# Minibinder edits at the interface with TsaE

The target was the tRNA threonylcarbamoyladenosine biosynthesis protein TsaE from Capnocytophaga, or possibly one domain of it.

Target sequence: MQYTLSQIDSIAETLVREELPHSHKVLLFQGAMGAGKTTLIKALCEQLGVGDRVSSPTFSLVNEYQSPSGTIYHFDLYRIEQQQEALDFGIEEYWDSGAWCFVEWAERIPSLLPASYTEVLITALDEHTRRLTIVQHNE

Starting binder sequence: SEEEAIRIFIRSVSGYMKLINYFLKNGEPKEAIEAFIKILEEFKEAKIEAIKYLKEKGDEKMYSIALAMYRLFLRRLEELKRKAAQ

In silico complex, binder last:
Amino acid sequence: MQYTLSQIDSIAETLVREELPHSHKVLLFQGAMGAGKTTLIKALCEQLGVGDRVSSPTFSLVNEYQSPSGTIYHFDLYRIEQQQEALDFGIEEYWDSGAWCFVEWAERIPSLLPASYTEVLITALDEHTRRLTIVQHNE
Amino acid sequence: SEEEAIRIFIRSVSGYMKLINYFLKNGEPKEAIEAFIKILEEFKEAKIEAIKYLKEKGDEKMYSIALAMYRLFLRRLEELKRKAAQ
């Protein structure tokens, strides 16, 4: 599907209604830096009913939010230099928690990914337009 | 070091969560689950002091990671308690 950045709330609402019910709980957001991964994740959190914008991504690898449907975790792994760093903070335990796990820069931890996950590919078509491709990875 | 202290904290909490997962997925007797819950309650109380220590002496990143893992453990313990009550 295709959207402009000004349509972010509309596309997030569509994803929550149409795609998330059929997705794995662990979602990997793929795209180049500046593709809009974090912006989309924040919009998804809002559509899922997160009331507070408590995300503090400056130095935190994992942010926790509460929603009516349960806990949401947002991982930004951009600054991970070694997979051992993610293993050291127990990232694998989050996969089994039953919570939504929205992961940016999952390519930093290829050996630590769960067996099943949903991939959300964001491709910049131009400065303002994005294409979204969703792929299910089933074990 | 404080980095090693946080690693040890995460490893011990993670180890108990793996056992919680085992009990949640397998049909263990109610009595075994209840005995394990007693162990987990003692562990929970013992880790409160570790969290307080990291809040006061650890850096903000390390404290945030430890707190997130401890909160995850608390949720998983509550799931196990609910299973035992059924």
């Amino acid at each position: 599907m295709q959207y402009t950045l000004s349509q972010i709330d509309s596309i997030a609402e569509t994803l929550v209604r149409e795609e998330l019910p059929h997705s794995h709980k662990v979602l990997l957001f793929q795209g180049a830096m500046g593709a809009g991964k974090t912006t989309l994740i924040k919009a998804l959190c809002e559509q899922l009913g997160v009331g507070d914008r408590v995300s503090s991504p400056t130095f935190s690898l994992v942010n926790e939010y509460q929603s009516p449907s349960g806990t949401i975790y947002h991982f930004d792994l951009y600054r991970i230099e070694q997979q051992q760093e993610a293993l050291d903070f127990g990232i694998e335990e989050y996969w089994d928690s039953g919570a939504w796990c929205f992961v940016e820069w999952a390519e930093r931890i290829p050996s630590l990914l769960p067996a099943s996950y949903t991939e959300v590919l964001i491709t910049a078509l131009d400065e303002h337009t994005r294409r979204l491709t969703i792929v299910q990875h089933n074990e | 070091s404080e980095e090693e202290a946080i690693r040890i904290f995460i490893r011990s909490v993670s180890g108990y969560m793996k056992l919680i997962n085992y009990f949640l997925k397998n049909g263990e007797p109610k009595e075994a689950i209840e005995a394990f819950i007693k162990i987990l309650e003692e562990f929970k109380e013992a880790k409160i002091e570790a969290i307080k220590y990291l809040k006061e002496k650890g850096d903000e990143k390390m404290y945030s990671i430890a707190l997130a893992m401890y909160r995850l453990f608390l949720r998983r313990l509550e799931e196990l308690k609910r299973k035992a009550a059924q």

All structures and binding effects described here were inferred by computation, and none was observed experimentally.

## Binder helices 1 and 3

The first design combined R11H and S14D in binder helix 1. Arg11 had no stable contact with the target, while Ser14 lay against target Glu93 and hydrogen-bonded to it. The modelled interface deteriorated sharply, and the starting binder remained the best design so far. No reliable binding pose emerged. An aspartate beside Glu93 would probably be repelled, although the two edits could not be separated.

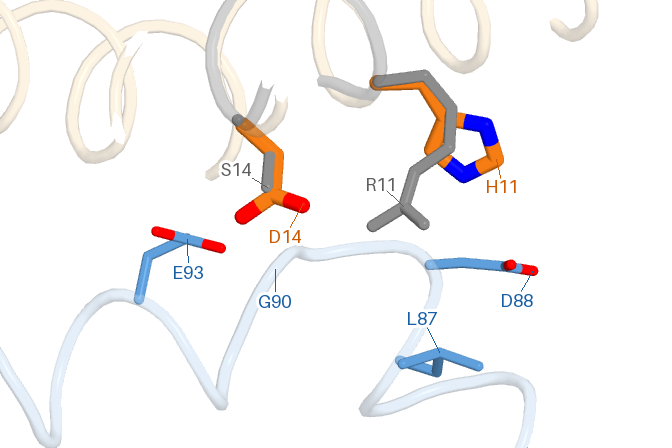
R11H and S14D overlaid on the earlier pose near target Leu87, Asp88, Gly90 and Glu93, with old side chains gray, new ones orange and target residues blue. In every panel, a dashed line is a polar contact in that particular model; the description keeps to bonds found in a majority of the models.

E60I and L72E were made together in helix 3, where Glu60 had no lasting target contact and Leu72 rested on target Glu93 and Tyr94. The pair was expected to hurt binding and was dropped. The binder could not be placed with confidence. Glu72 may have brought an unwelcome charge to a nonpolar contact, but Ile60 could also have contributed.

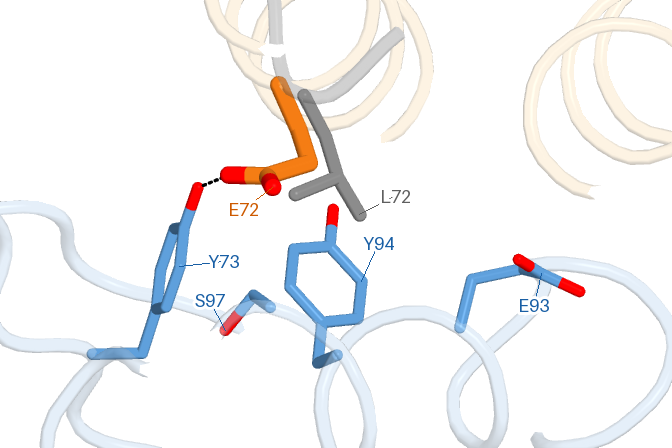
L72E with target Tyr73, Glu93, Tyr94 and Ser97.

Another design paired M17E in helix 1 with R75F in helix 3. Met17 packed against target Glu93. Arg75 reached the target's strands, forming a salt bridge with Glu64, a hydrogen bond with Tyr73 and a packing contact with Thr71. The modelled interaction became much weaker, and neither edit was kept. With the pose uncertain, the plausible causes were a new negative charge near Glu93, the loss of arginine's polar contacts, or both.

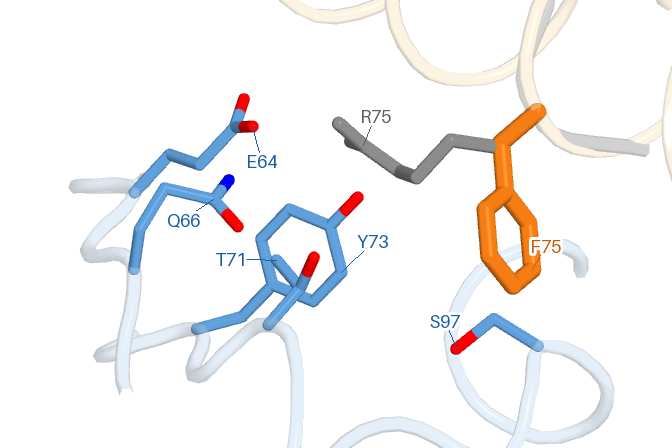
R75F overlaid on the earlier pose, with target Glu64, Gln66, Thr71, Tyr73 and Ser97.

R76T shortened a helix 3 residue that only grazed the target loop at Asp96 and Ser97. This edit was predicted to diminish binding greatly and was set aside. It gave no dependable pose, and such light contacts did not explain so large an effect. Arginine may have helped by complementing the acidic surface nearby.

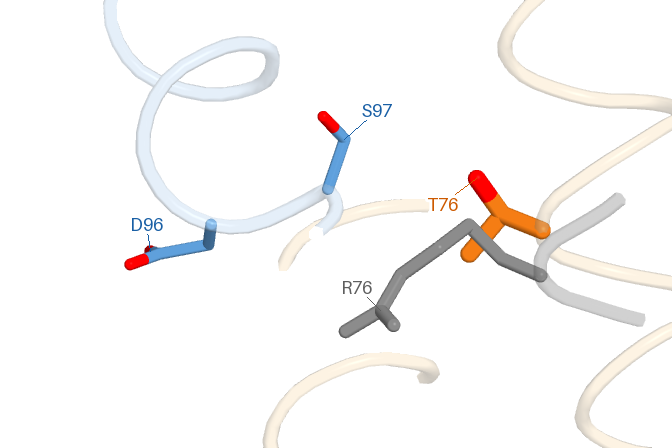
R76T beside target Asp96 and Ser97.

L72V put a smaller nonpolar residue where binder Leu72 met target Glu93 and Tyr94. The modelled interface deteriorated severely, so leucine stayed. The docking became uncertain. Valine is shorter and less suited to helices, which suggested that the site needed leucine's reach and shape as well as its nonpolar character.

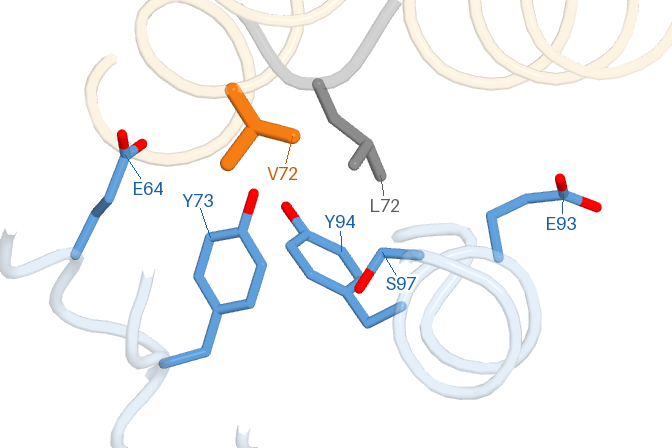
L72V among target Glu64, Tyr73, Glu93, Tyr94 and Ser97.

S14A removed the hydroxyl of binder Ser14, which hydrogen-bonded to target Glu93. Predicted binding was essentially unchanged, and the edit was not adopted. Ala14 still packed against Glu93, so the hydrogen bond appeared dispensable in this setting.

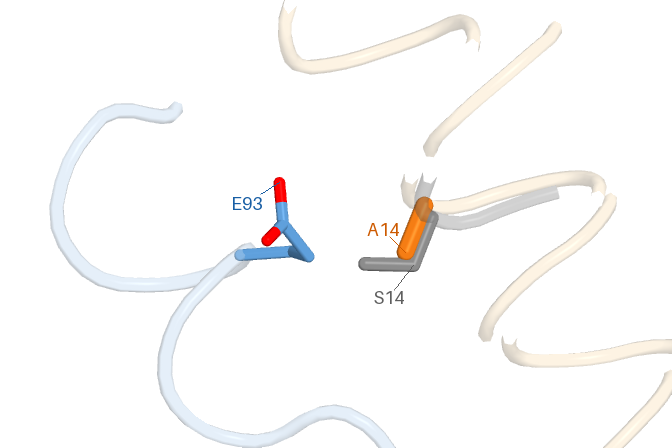
S14A next to target Glu93.

## The target's Leu61 loop and neighbouring strands

E60Y placed an aromatic ring at a helix 3 position where glutamate had made no persistent contact with the target. The modelled interaction got weaker, and the starting binder was again retained. No trustworthy pose was obtained, and the contacts offered no explanation.

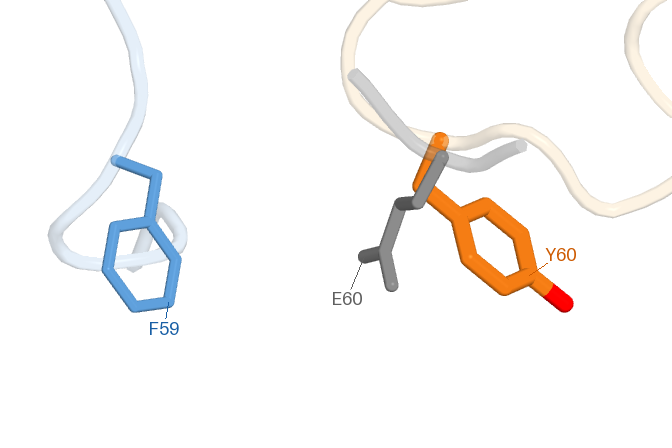
E60Y near target Phe59.

At the adjacent binder position, K61Y replaced a lysine that lay against Leu61 in a target loop. The modelled interface improved, making this the best design so far. Tyr61 packed against both Leu61 and Arg79 of the target, and binder Ile65 also reached Leu61, although binder Arg71 lost its salt bridge to target Glu64. The ring probably offered a broader surface to the leucine, while avoiding a positive charge near Arg79.

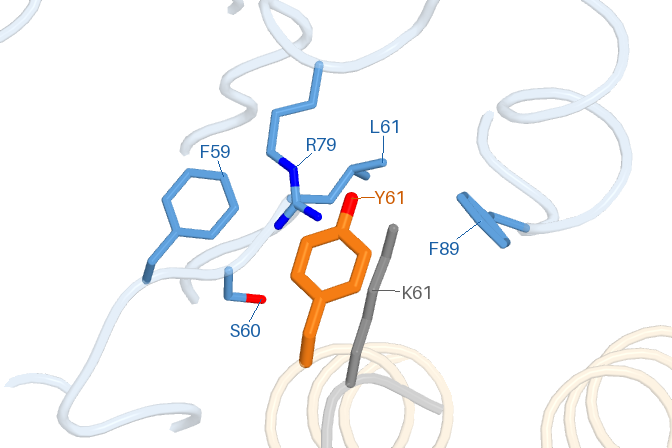
K61Y with target Phe59, Ser60, Leu61, Arg79 and Phe89.

With Tyr61 in place, R75S shortened the binder arginine that engaged target Glu64, Thr71 and Tyr73. The edit was expected to hurt and was rejected. Ser75 made no sustained contact, presumably because it was too short to reach the strands and had no charge to pair with Glu64.

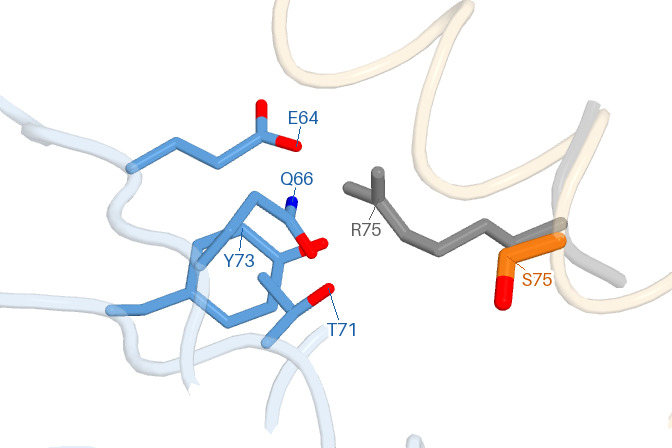
R75S opposite target Glu64, Gln66, Thr71 and Tyr73.

## The target surface at Phe89 and Glu93

I10F altered the helix 1 isoleucine that packed against target Phe89. It was predicted to boost binding and joined K61Y in the best design so far. Phe10 kept the same partner, so the gain probably came from a better fit between aromatic rings or fuller burial of nonpolar surface.

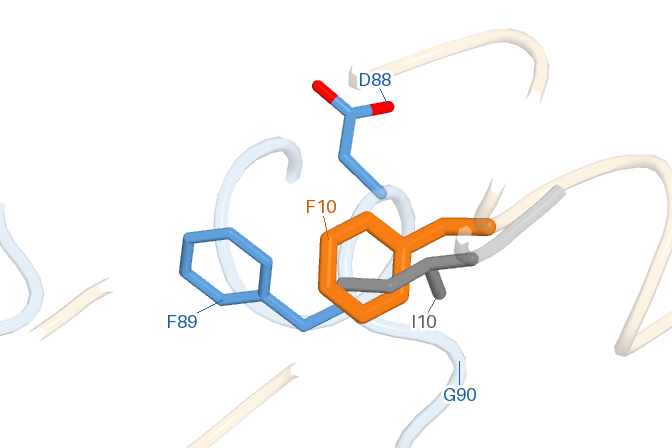
I10F with target Asp88, Phe89 and Gly90.

N21R lengthened a helix 1 residue that only brushed target Glu93. The modelled interaction stayed about as strong, and Asn21 was kept. Arg21 formed a salt bridge with Glu93 and lay against target Asp96, while binder Tyr61 and Met69 packed against target Arg79 and Phe89, respectively. However, binder Ser14 and Lys18 lost their polar bonds to Glu93, and Met69 left target Gly90. The arginine seemed to exchange one set of interactions for another.

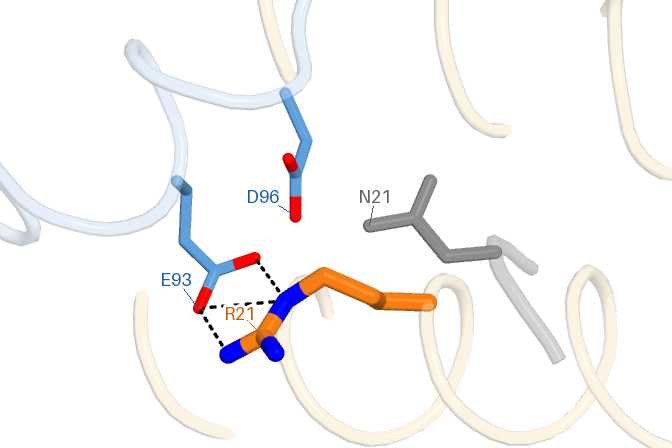
N21R beside target Glu93 and Asp96.

R7M and S14F were then combined in helix 1. Arg7, salt-bridged to target Asp88 in the starting binder, now made only marginal contact with it, and Ser14 still packed against and hydrogen-bonded to target Glu93. The modelled interface deteriorated markedly, and both edits were discarded. No credible pose remained. Phenylalanine may have been too bulky for the serine's space, though losing the charge of Arg7 could also have mattered.

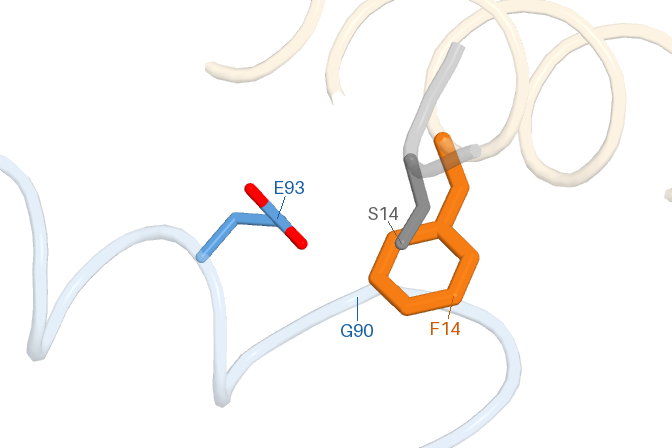
S14F near target Gly90 and Glu93.

## Binder helix 3 from Met69 to Arg76

R75N substituted a short amide for the binder arginine that bridged to target Glu64 and hydrogen-bonded to Tyr73. The edit was predicted to diminish binding substantially and was not carried forward. Asn75 only skimmed target Thr71 and Tyr73. As with serine, polarity apparently could not make up for lost length and charge.

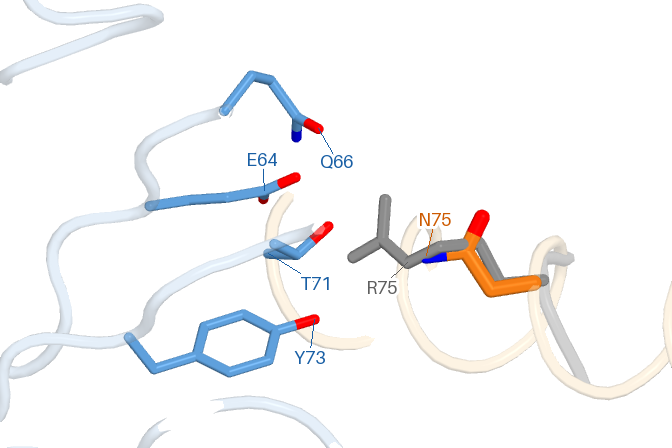
R75N with target Glu64, Gln66, Thr71 and Tyr73.

R71G removed a binder side chain that by now scarcely reached target Glu64. The modelled interaction became far weaker, so Arg71 remained. Gly71 held no stable contact. Binder Met69 shifted from target Gly90 and Glu93 to Phe89, and binder Asn21 replaced Ser14 as a hydrogen-bond partner of Glu93. Glycine may have loosened helix 3, and the lost charge may have mattered even without a salt bridge.

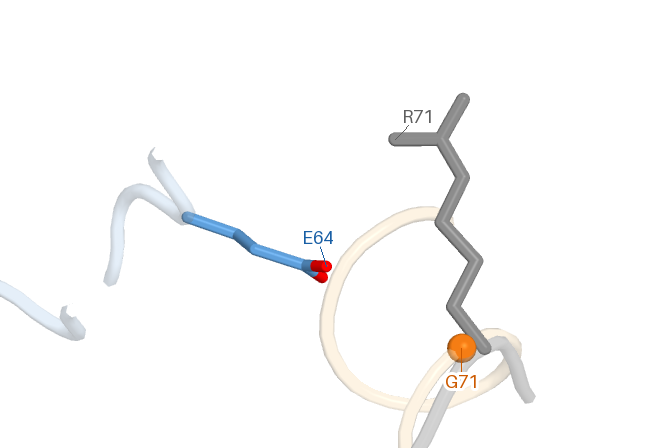
R71G opposite target Glu64.

M69H and R76Q made up the next design. Binder Met69 lay across target Gly90, Glu93 and Tyr94, while Arg76 lightly touched target Asp96 and Ser97. Together the edits were expected to hurt badly, and they were abandoned. The binder's placement was unreliable. A rigid, polar histidine may have fitted less well than methionine, but the earlier R76T result made the loss of arginine a plausible cause too.

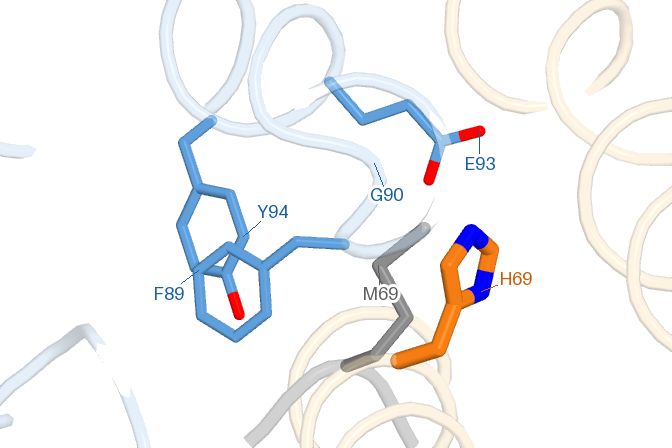
M69H with target Phe89, Gly90, Glu93 and Tyr94.

## Both helices around Glu93

M17L and K18R changed neighbouring residues in helix 1. Met17 packed against target Glu93, and Lys18 formed a salt bridge with it. The modelled interaction got stronger, and both edits entered the best design so far. Leu17 preserved the packing, while Arg18 lay against Glu93 and formed salt bridges with both it and target Glu92. Binder Arg76 also settled against target Ser97. Arginine's broad charged group probably suited the adjacent glutamates, but neither edit was tested alone.

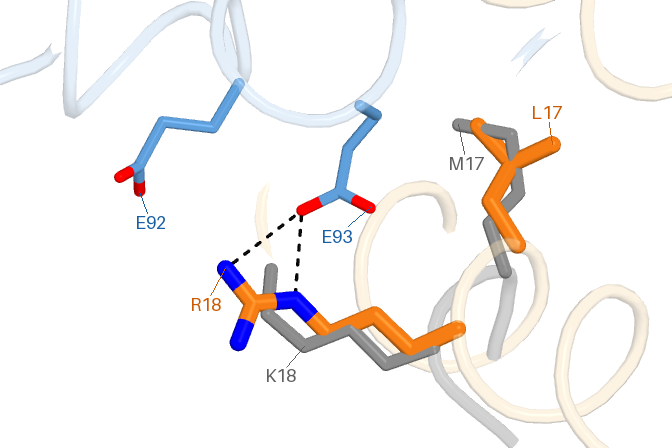
M17L and K18R beside target Glu92 and Glu93.

L72R and R75G were introduced together in helix 3. Leu72 rested on target Glu93 and Tyr94, and Arg75 bridged to target Glu64 and hydrogen-bonded to Thr71 and Tyr73. The modelled interface deteriorated greatly, and the pair was rejected. No convincing pose was found. Both positions had already proved sensitive, and an arginine at 72 apparently could not compensate for what was removed.

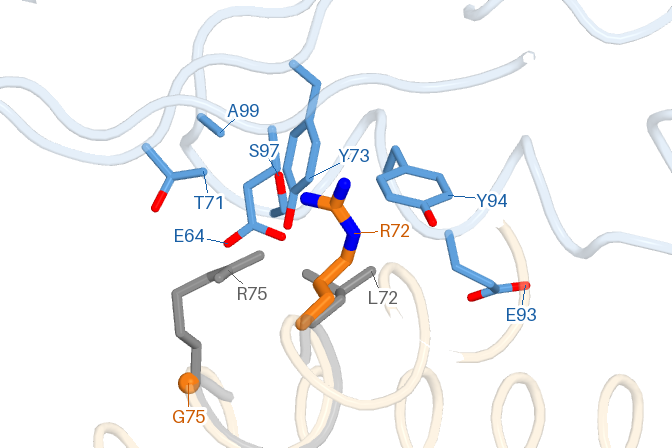
L72R and R75G overlaid on the earlier pose, with target Glu64, Thr71, Tyr73, Glu93, Tyr94, Ser97 and Ala99.

S14A was revisited in the updated binder, where Ser14 packed against target Glu93 without a hydrogen bond. This time it was predicted to diminish binding, and serine was retained. Ala14 made only faint contact with target Asp88, Gly90 and Glu93. Binder Arg18 lost its bridge to target Glu92, Met69 moved from Gly90 and Glu93 to Phe89, and Asn21 gained a hydrogen bond to Glu93. The effect of alanine seemed to depend on its neighbours, with serine perhaps helping to seat this newer arrangement.

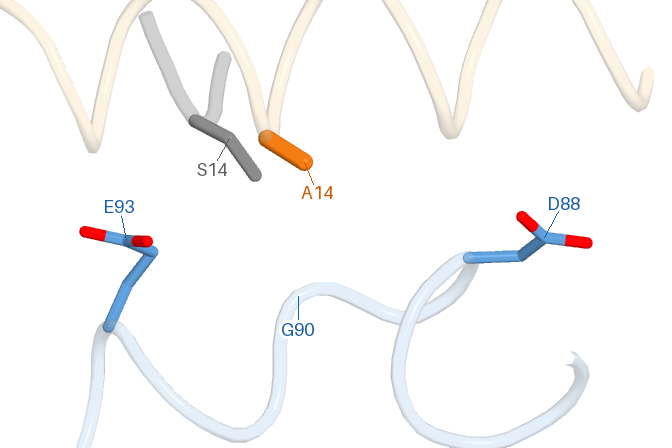
S14A with target Asp88, Gly90 and Glu93.

R71Y was paired with L72E in helix 3. Arg71 made slight contact with target Glu64, and Leu72 packed against target Glu93 and Tyr94. The modelled interaction became much weaker, so neither edit was taken up. The pose was again uncertain. Removing a positive charge and adding a negative one probably suited this acidic surface poorly, though the edits' shares were unresolved.

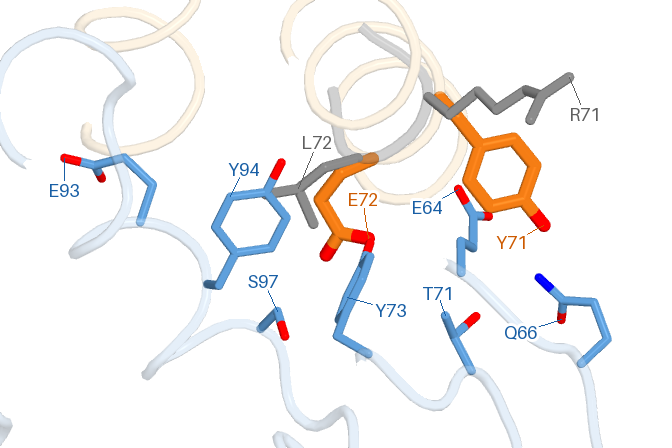
R71Y and L72E overlaid on the earlier pose, with target Glu64, Gln66, Thr71, Tyr73, Glu93, Tyr94 and Ser97.

## The interface as a whole

The best design overall carried I10F, M17L, K18R and K61Y. Its modelled interface was greatly improved over the starting one and was predicted with confidence.

Final binder sequence: SEEEAIRIFFRSVSGYLRLINYFLKNGEPKEAIEAFIKILEEFKEAKIEAIKYLKEKGDEYMYSIALAMYRLFLRRLEELKRKAAQ

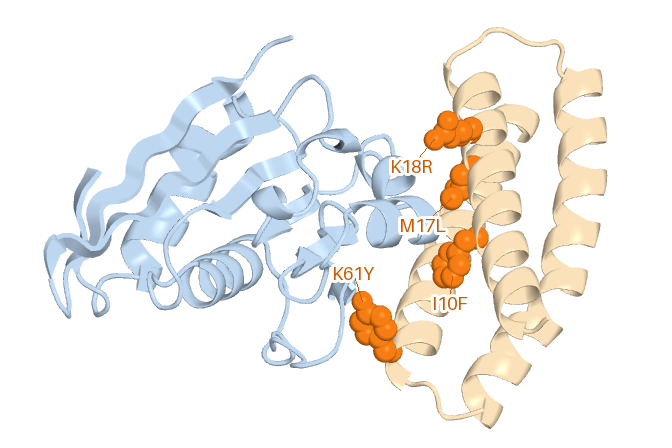
The final complex, with the target pale blue, the binder pale orange and side chains that differ from the start shown as orange spheres.

The predictions favored aromatic residues at the target's nonpolar patch: binder Phe10 against target Phe89, and binder Tyr61 against target Phe59, Leu61 and Arg79. Binder Met62 and Ile65 added packing on Phe89. Around target Glu93, the preferred binder had a small serine at 14 and nonpolar Leu17, Met69 and Leu72. The last two also covered target Tyr94, to which Met69 made a backbone hydrogen bond.

Long, positively charged side chains were favored at the acidic sites. Binder Arg18 paired with target Glu92 and Glu93, and Arg75 engaged target Glu64, Thr71 and Tyr73. Arg76 met target Ser97 and the backbone of Asp96. Arg71 was also worth keeping despite its slight contact, whereas an extra arginine at 21 brought no predicted gain.

The predictions argued against shortening binder Leu72, Arg75 or Arg76, and against glycine at 71 or tyrosine at 60. Acidic residues at 14, 17 or 72, a bulky ring at 14 and histidine at 69 also appeared unfavorable, although each was tested only alongside another edit.